The target is MmcQ-like protein: MPDAEDVRRIALSLPDTTEKVAWSMPTFRVAGKMFATLPEDETSIAVRCPKEERDELALAEPEKFWIAGHEAQFAWVRVRLAALEDEGELRDILADSWRQAAPPRLLEAHPRLGLPPEEARSGRSPRP

The starting nanobody is: EVQLVESGGGLVQPGGSLRLSCAASGSTISDYSTAWYRQAPGKGRELVAGILDEDFIEYADSVKGRFTISRDNAKNTLYLQMNSLRPEDTAVYYCAFQPNDFDTPDDLRYWGQGTLVTVSS

Here is the predicted structure of the unmutated complex.
């Protein structure tokens, strides 16, 4: 099961991503824009998620996704790390959030990063 | 030099409202994670509310639903609207700015001198 160190490692592997601890909470930023946090208890993360999709996820998988009450006005979802199957699922969640915060130049440089696995293929062909 | 000046504190009855302001100079407010802290007599400073990004805000459980943090980037000012005040909200309130720049120490914070809020009947 993924843990807080996996979150940090995977988030920092994403293009132009930095960590800044603010108010005792790690935040992860792409080109300065926040796309993930690791709250104090280190058992969950907050990531960007459009409100309609977030509401659907929280309804379908409430053991994995939920909405903190004060965050209902914002496009963020909480994810319980213990409910994730593996690092691959964690990476998909973090990369999807990264894509929502990344500036156009990075989206153009990494056109498939953060897309669903069925659609997300490397932009580089391994061989002809 | 970053300088922060709080205002708006005072004496108010339970159930009342106050609005605190923190005017910043020597800095651009959007380059900082900004927060209000408070310190009651005989206690440590505690986080009341913070803005980590324009769309990510945290509140202490004790103030949720009653307090609203906001900022006006054009006026370089952080605000705290305090409604439904209770005697336990009595404290000196401080604004705090922490640089977002990853090159700065995580414990670097700029503080105002504080403004006293007293909630008493």
């Amino acid at each position: 099961m993924p843990d807080a160190e996996d979150v940090r490692r995977i988030a920092l592997s994403l293009p132009d991503t930095t960590e800044k601890v603010a108010w005792s909470m790690p935040t992860f930023r792409v080109a300065g824009k926040m796309f993930a946090t690791l709250p104090e208890d280190e058992t969950s993360i907050a990531v960007r998620c459009p409100k309609e999709e977030r509401d659907e996820l929280a309804l379908a998988e409430p053991e994995k996704f939920w909405i903190a009450g004060h965050e209902a006005q914002f496009a963020w979802v909480r994810v319980r790390l213990a409910a994730l199957e593996d690092e691959g699922e964690l990476r998909d969640i973090l990369a999807d959030s990264w894509r929502q915060a990344a500036p156009p130049r990075l989206l153009e440089a990494h056109p498939r990063l953060g897309l669903p696995p069925e659609e997300a293929r490397s932009g580089r062909s391994p061989r002809p | 030099e970053v300088q922060l000046v709080e205002s708006g504190g005072g004496l108010v009855q339970p159930g009342g409202s106050l609005r605190l302001s923190c005017a910043a100079s020597g800095s651009t407010i959007s380059d900082y994670s900004t927060a209000w802290y408070r310190q009651a007599p005989g206690k440590g400073r505690e986080l009341v509310a913070g803005i980590l990004d324009e769309d990510f805000i945290e509140y202490a459980d004790s103030v949720k639903g009653r307090f609203t943090i906001s900022r006006d980037n054009a006026k370089n000012t952080l605000y705290l609207q305090m409604n439904s005040l209770r005697p336990e909200d009595t404290a000196v309130y401080y604004c705090a700015f922490q640089p977002n720049d990853f090159d700065t120490p995580d414990d670097l914070r700029y503080w105002g001198q504080g403004t006293l809020v007293t909630v008493s009947s």

Every structure and outcome here comes from computation, with nothing measured at the bench.

Round 1 tries I57T. Provided this mutation is present, the binder's predicted grip on the target stays about the same. In CDR2, Ile57 rests against target Phe74 and makes a backbone hydrogen bond to target His70. Threonine keeps the bond but gives up the packing, so that hydrophobic contact seems dispensable. The starting design remains the current lead.

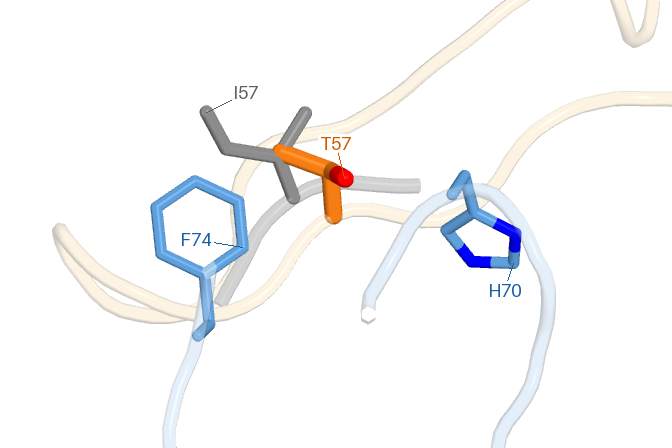
I57T beside target His70 and Phe74, with the old side chain gray, the new one orange and target residues blue. These views use one predicted model apiece and draw its polar contacts as dashes; a bond that most other predictions lack is treated as absent in the text.

In round 2, one would expect the N100D variant to bind more weakly than the current lead. Asn100, in CDR3, lies against target Arg29. An aspartate next to an arginine sounds attractive, but the variant cannot be placed reliably on the target, so there are no new contacts to explain the drop. Asn100 stays.

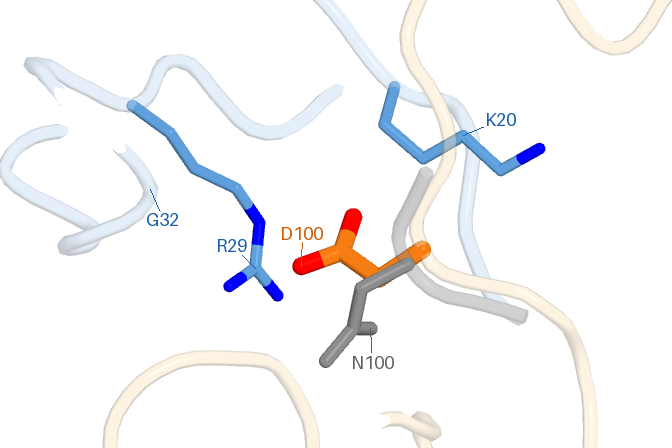
N100D laid onto the earlier pose, near target Lys20, Arg29 and Gly32.

Engineered into the current lead in round 3, D53E/P99F greatly loosens predicted binding. CDR2's Asp53 forms a salt bridge with target Arg48, and both touches target Met34 and hydrogen-bonds to its backbone. CDR3's Pro99 only grazes target Lys20. The variant has no dependable binding mode. A longer acid might spoil the geometry at 53, or replacing proline might reshape CDR3, but the effects cannot be separated. Neither mutation is kept.

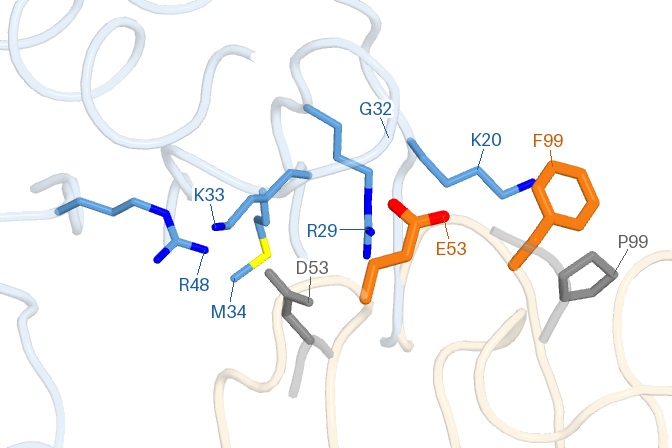
D53E/P99F superimposed on the earlier pose, with target Lys20, Arg29, Met34 and Arg48.

Round 4's F56L/P99A is likely a wash. Phe56 in CDR2 covers target Met34, Thr37, Ala46, Glu71 and Trp76, whereas the smaller leucine meets Arg48 and Trp76. Binder position 99 goes from brushing target Lys20 to brushing His70. The nanobody docks differently, so the tie does not show that leucine can do phenylalanine's job in the original arrangement. The lead is unchanged.

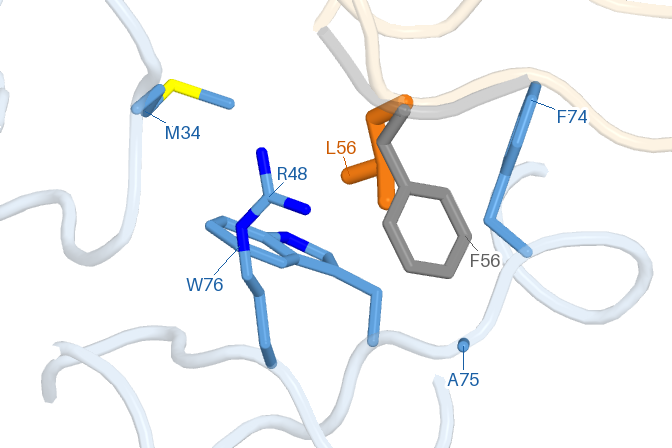
F56L with the old binder laid onto the new pose, near target Met34, Arg48, Phe74 and Trp76.

As a result of F102A in round 5, predicted affinity increases. This CDR3 position contacts target Thr18 with either side chain, while elsewhere binder Glu58 loses its contact with target Met25. The ring appears unnecessary, though the contacts do not explain why removing it helps. F102A is carried forward.

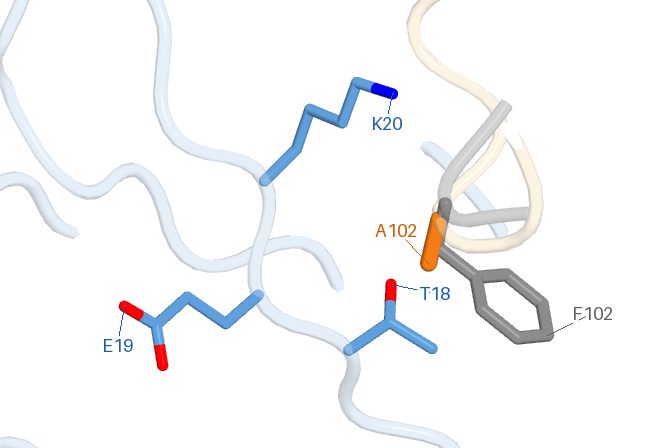
F102A next to target Thr18, Glu19 and Lys20.

Round 6 puts D55F/E58D on the binder: predicted binding is down against the current lead. In CDR2, Asp55 pairs with target Arg48, leans on Phe74 and makes a backbone hydrogen bond to Trp76. Phe55 instead occupies the largely hydrophobic patch around target Met34 and Thr37, which binder Phe56 leaves for target His70 and Gln73. Asp58 retains Glu58's salt bridge to target Arg78 and adds a hydrogen bond to His70. The lost charge pair at 55 and the rearranged loop are plausible costs, although this round cannot apportion them between the mutations. Both are dropped.

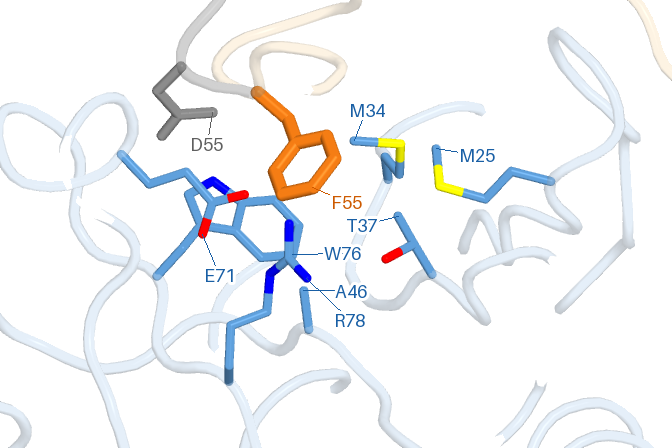
D55F with the old binder laid onto the new pose, among target Met25, Met34, Thr37 and Trp76.

With Q98E present in round 7, the modelled hold on the target is about the same. CDR3's Gln98 hydrogen-bonds to the backbone of target Val21 and sits against Ala22. Glutamate, which lacks the amide's donor group, only skims that stretch. A backbone hydrogen bond to target Lys20 is lost at binder Thr104 and gained at Pro99, suggesting that the loop adjusts. The lead keeps Gln98.

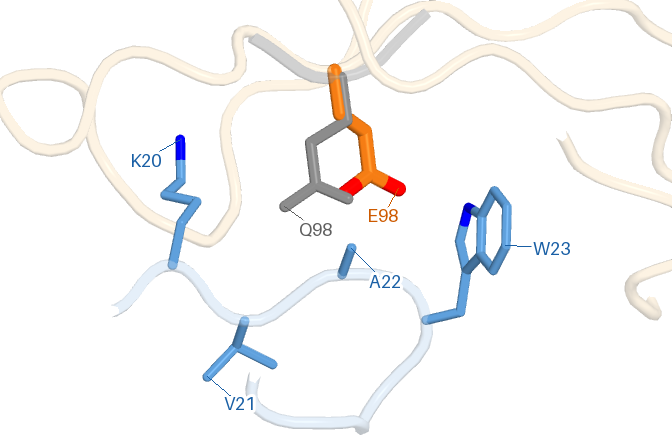
Q98E alongside target Lys20, Val21, Ala22 and Trp23.

For round 8's L52E, one would expect weaker binding than the current lead's. CDR2's Leu52 nestles among target Trp23, Met25, Thr27 and Met34, with a backbone hydrogen bond to Arg29. Glutamate gains a salt bridge to Arg29 but loses Met25 and Thr27, and CDR3 hydrogen bonds to target Arg29 and Lys20 disappear. The charge pair apparently cannot pay for putting a carboxylate on this mostly nonpolar surface. Leucine stays.

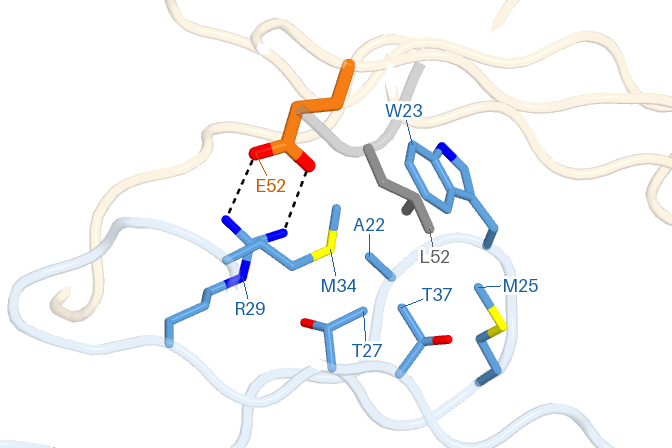
L52E among target Trp23, Met25, Thr27, Arg29 and Met34.

Built into the current lead in round 9, L52F sharply weakens predicted binding. Phenylalanine still reaches target Trp23 and Met25, but loses Thr27, Met34 and the backbone bond to Arg29. Binder Asp53 also loses its salt bridge to target Arg48, and binder Asn100 parts from Arg29. Taken with the glutamate result, this suggests that position 52 needs leucine's size and shape as well as its hydrophobicity. The mutation is discarded.

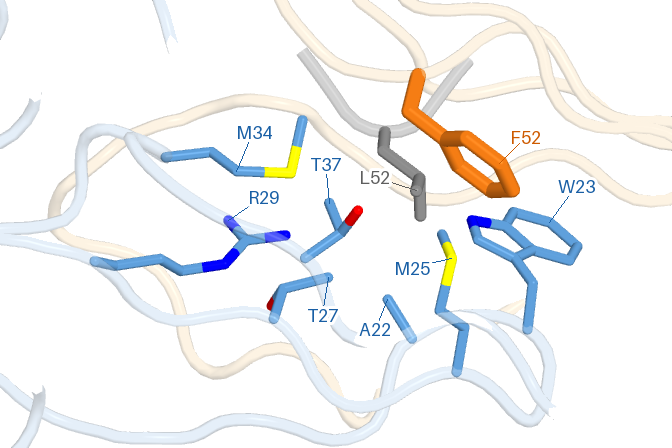
L52F among target Trp23, Met25, Thr27, Arg29 and Met34.

D55Y, in round 10, is likely a setback. Tyrosine lies against target Trp76 but gives up aspartate's links to Arg48 and Phe74. Nearby, binder Asp53 loses its own Arg48 salt bridge and its hydrogen bond to target Met34, and binder Leu52 loses its bond to target Arg29. A small acid at 55 seems to keep this whole part of CDR2 seated, and Asp55 is retained.

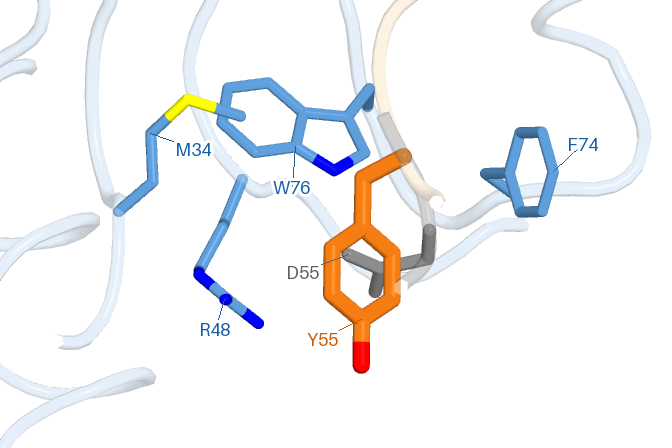
D55Y near target Met34, Arg48, Phe74 and Trp76.

As a result of D53N/E58D in round 11, computed affinity falls steeply. In the current lead, Asp53 forms salt bridges with target Arg29 and Arg48, and Glu58 with target Arg78. No trustworthy complex emerges for the variant. Neutralizing an acid between two arginines is an obvious suspect, but E58D also featured in round 6 and could contribute. Neither is adopted.

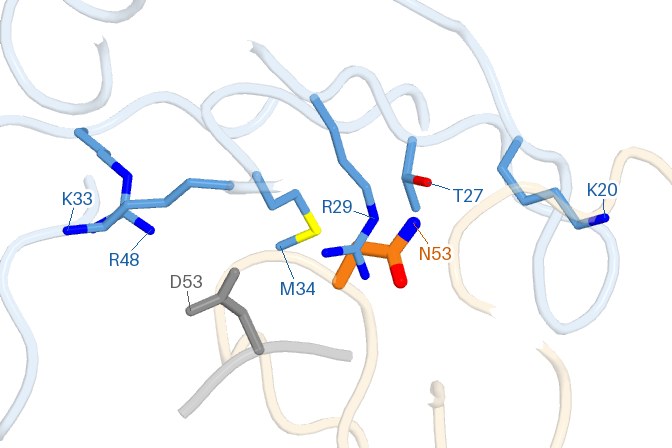
D53N laid onto the earlier pose, with target Arg29, Lys33, Met34 and Arg48.

Round 12 puts I51F on the binder: predicted binding is up. Ile51 in CDR2 hardly reaches target Trp23, whereas Phe51 makes a backbone hydrogen bond to it. Binder Ala96 and Gln98 also close in on that tryptophan, and binder Glu58 regains target Met25, although CDR3 gives up some contact with target Ala22 and Lys20. The new ring probably acts indirectly, settling the binder around Trp23. I51F joins F102A in the current lead.

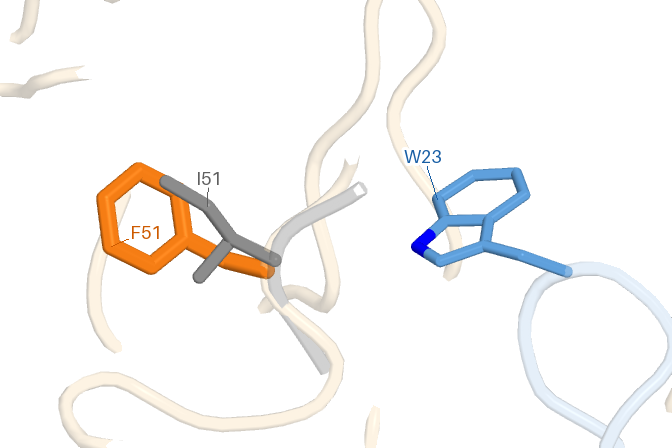
I51F beside target Trp23.

Once D55L/A102F is present, in round 13, the binder's hold is predicted to loosen drastically. Leucine removes the charge that pairs Asp55 with target Arg48, while Phe102 restores the ring near target Thr18. The variant's placement is too uncertain to read contacts from. Both changes run against earlier results, so either or both may be responsible. The lead stands.

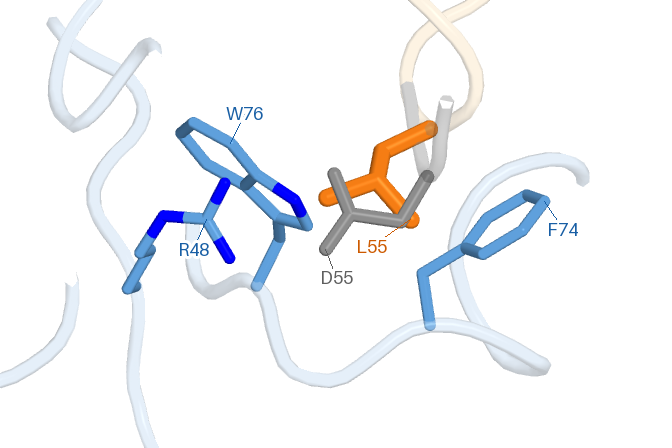
D55L near target Arg48, Phe74 and Trp76.

In round 14, one would expect the S33L/E58L variant to bind more tightly than the current lead. CDR1's Ser33 touches target Trp23 and hydrogen-bonds to Arg29; leucine trades that bond for packing across Ala22 and Trp23. Leu58 stays on target Met25, shedding both the Arg78 salt bridge and an unfavorable closeness to the like-charged target Glu71. Binder Gln98 also gains a hydrogen bond to the Trp23 backbone. Better nonpolar coverage and less repulsion could each help, but neither mutation is tested alone. Both are kept.

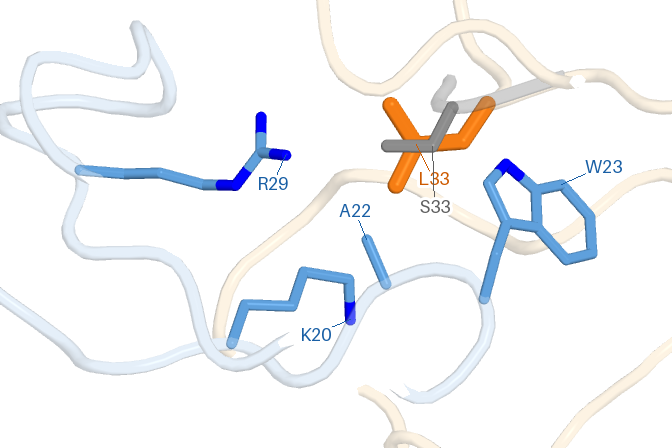
S33L with target Lys20, Ala22, Trp23 and Arg29.

Introduced into the current lead in round 15, T104Q roughly preserves predicted binding. Either residue at this CDR3 position makes only glancing contact with target Lys20. That lysine gains a contact with binder Leu33 and loses a backbone hydrogen bond with binder Asp101. Position 104 looks peripheral in this lead, and threonine stays.

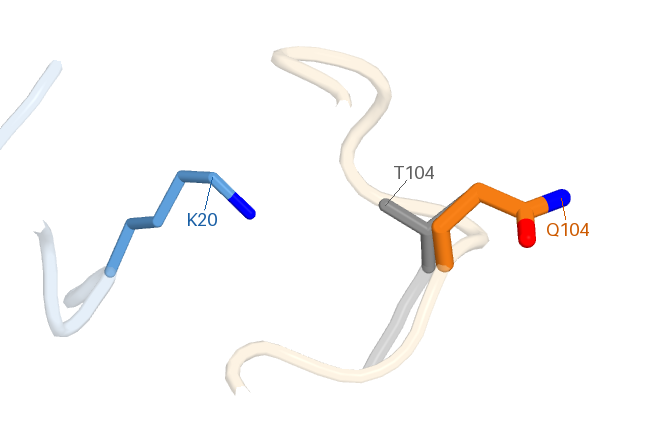
T104Q beside target Lys20.

The best design overall is the round 14 lead, S33L/I51F/E58L/F102A, which has a confidently modelled interface and is predicted to bind far better than the start: EVQLVESGGGLVQPGGSLRLSCAASGSTISDYLTAWYRQAPGKGRELVAGFLDEDFILYADSVKGRFTISRDNAKNTLYLQMNSLRPEDTAVYYCAFQPNDADTPDDLRYWGQGTLVTVSS

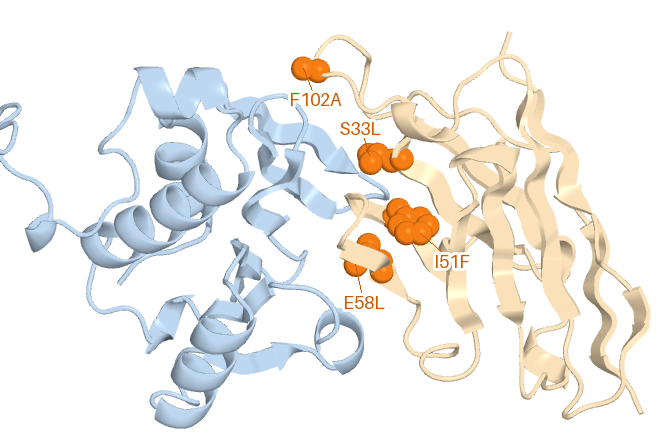
The whole final complex, with the target pale blue, the binder pale orange and the side chains that differ from the start as orange spheres.

For this target, the predictions favor a binder that surrounds target Trp23 with mostly nonpolar surface. Binder Leu33, Ala35, Tyr37, Leu47 and Ala96 supply it, supported by Gln98 and Phe51. CDR2 carries much of the rest: leucine at 52 against target Met25 and Met34, aspartates at 53 and 55 for target Arg48, and Phe56 on the patch by target Trp76. Leucine at 58 is favored, at least together with Leu33. In CDR3, the preference is for asparagine at 100 beside target Arg29 and a small residue at 102, with Asp106 pairing with target Lys20.

Binder positions 57, 98 and 104 tolerate the substitutions tried. The predictions argue against an acid or aromatic ring at 52, bulky uncharged residues at 55 and aspartate at 100. They also suggest leaving Asp53 alone, though that evidence comes only from double mutants.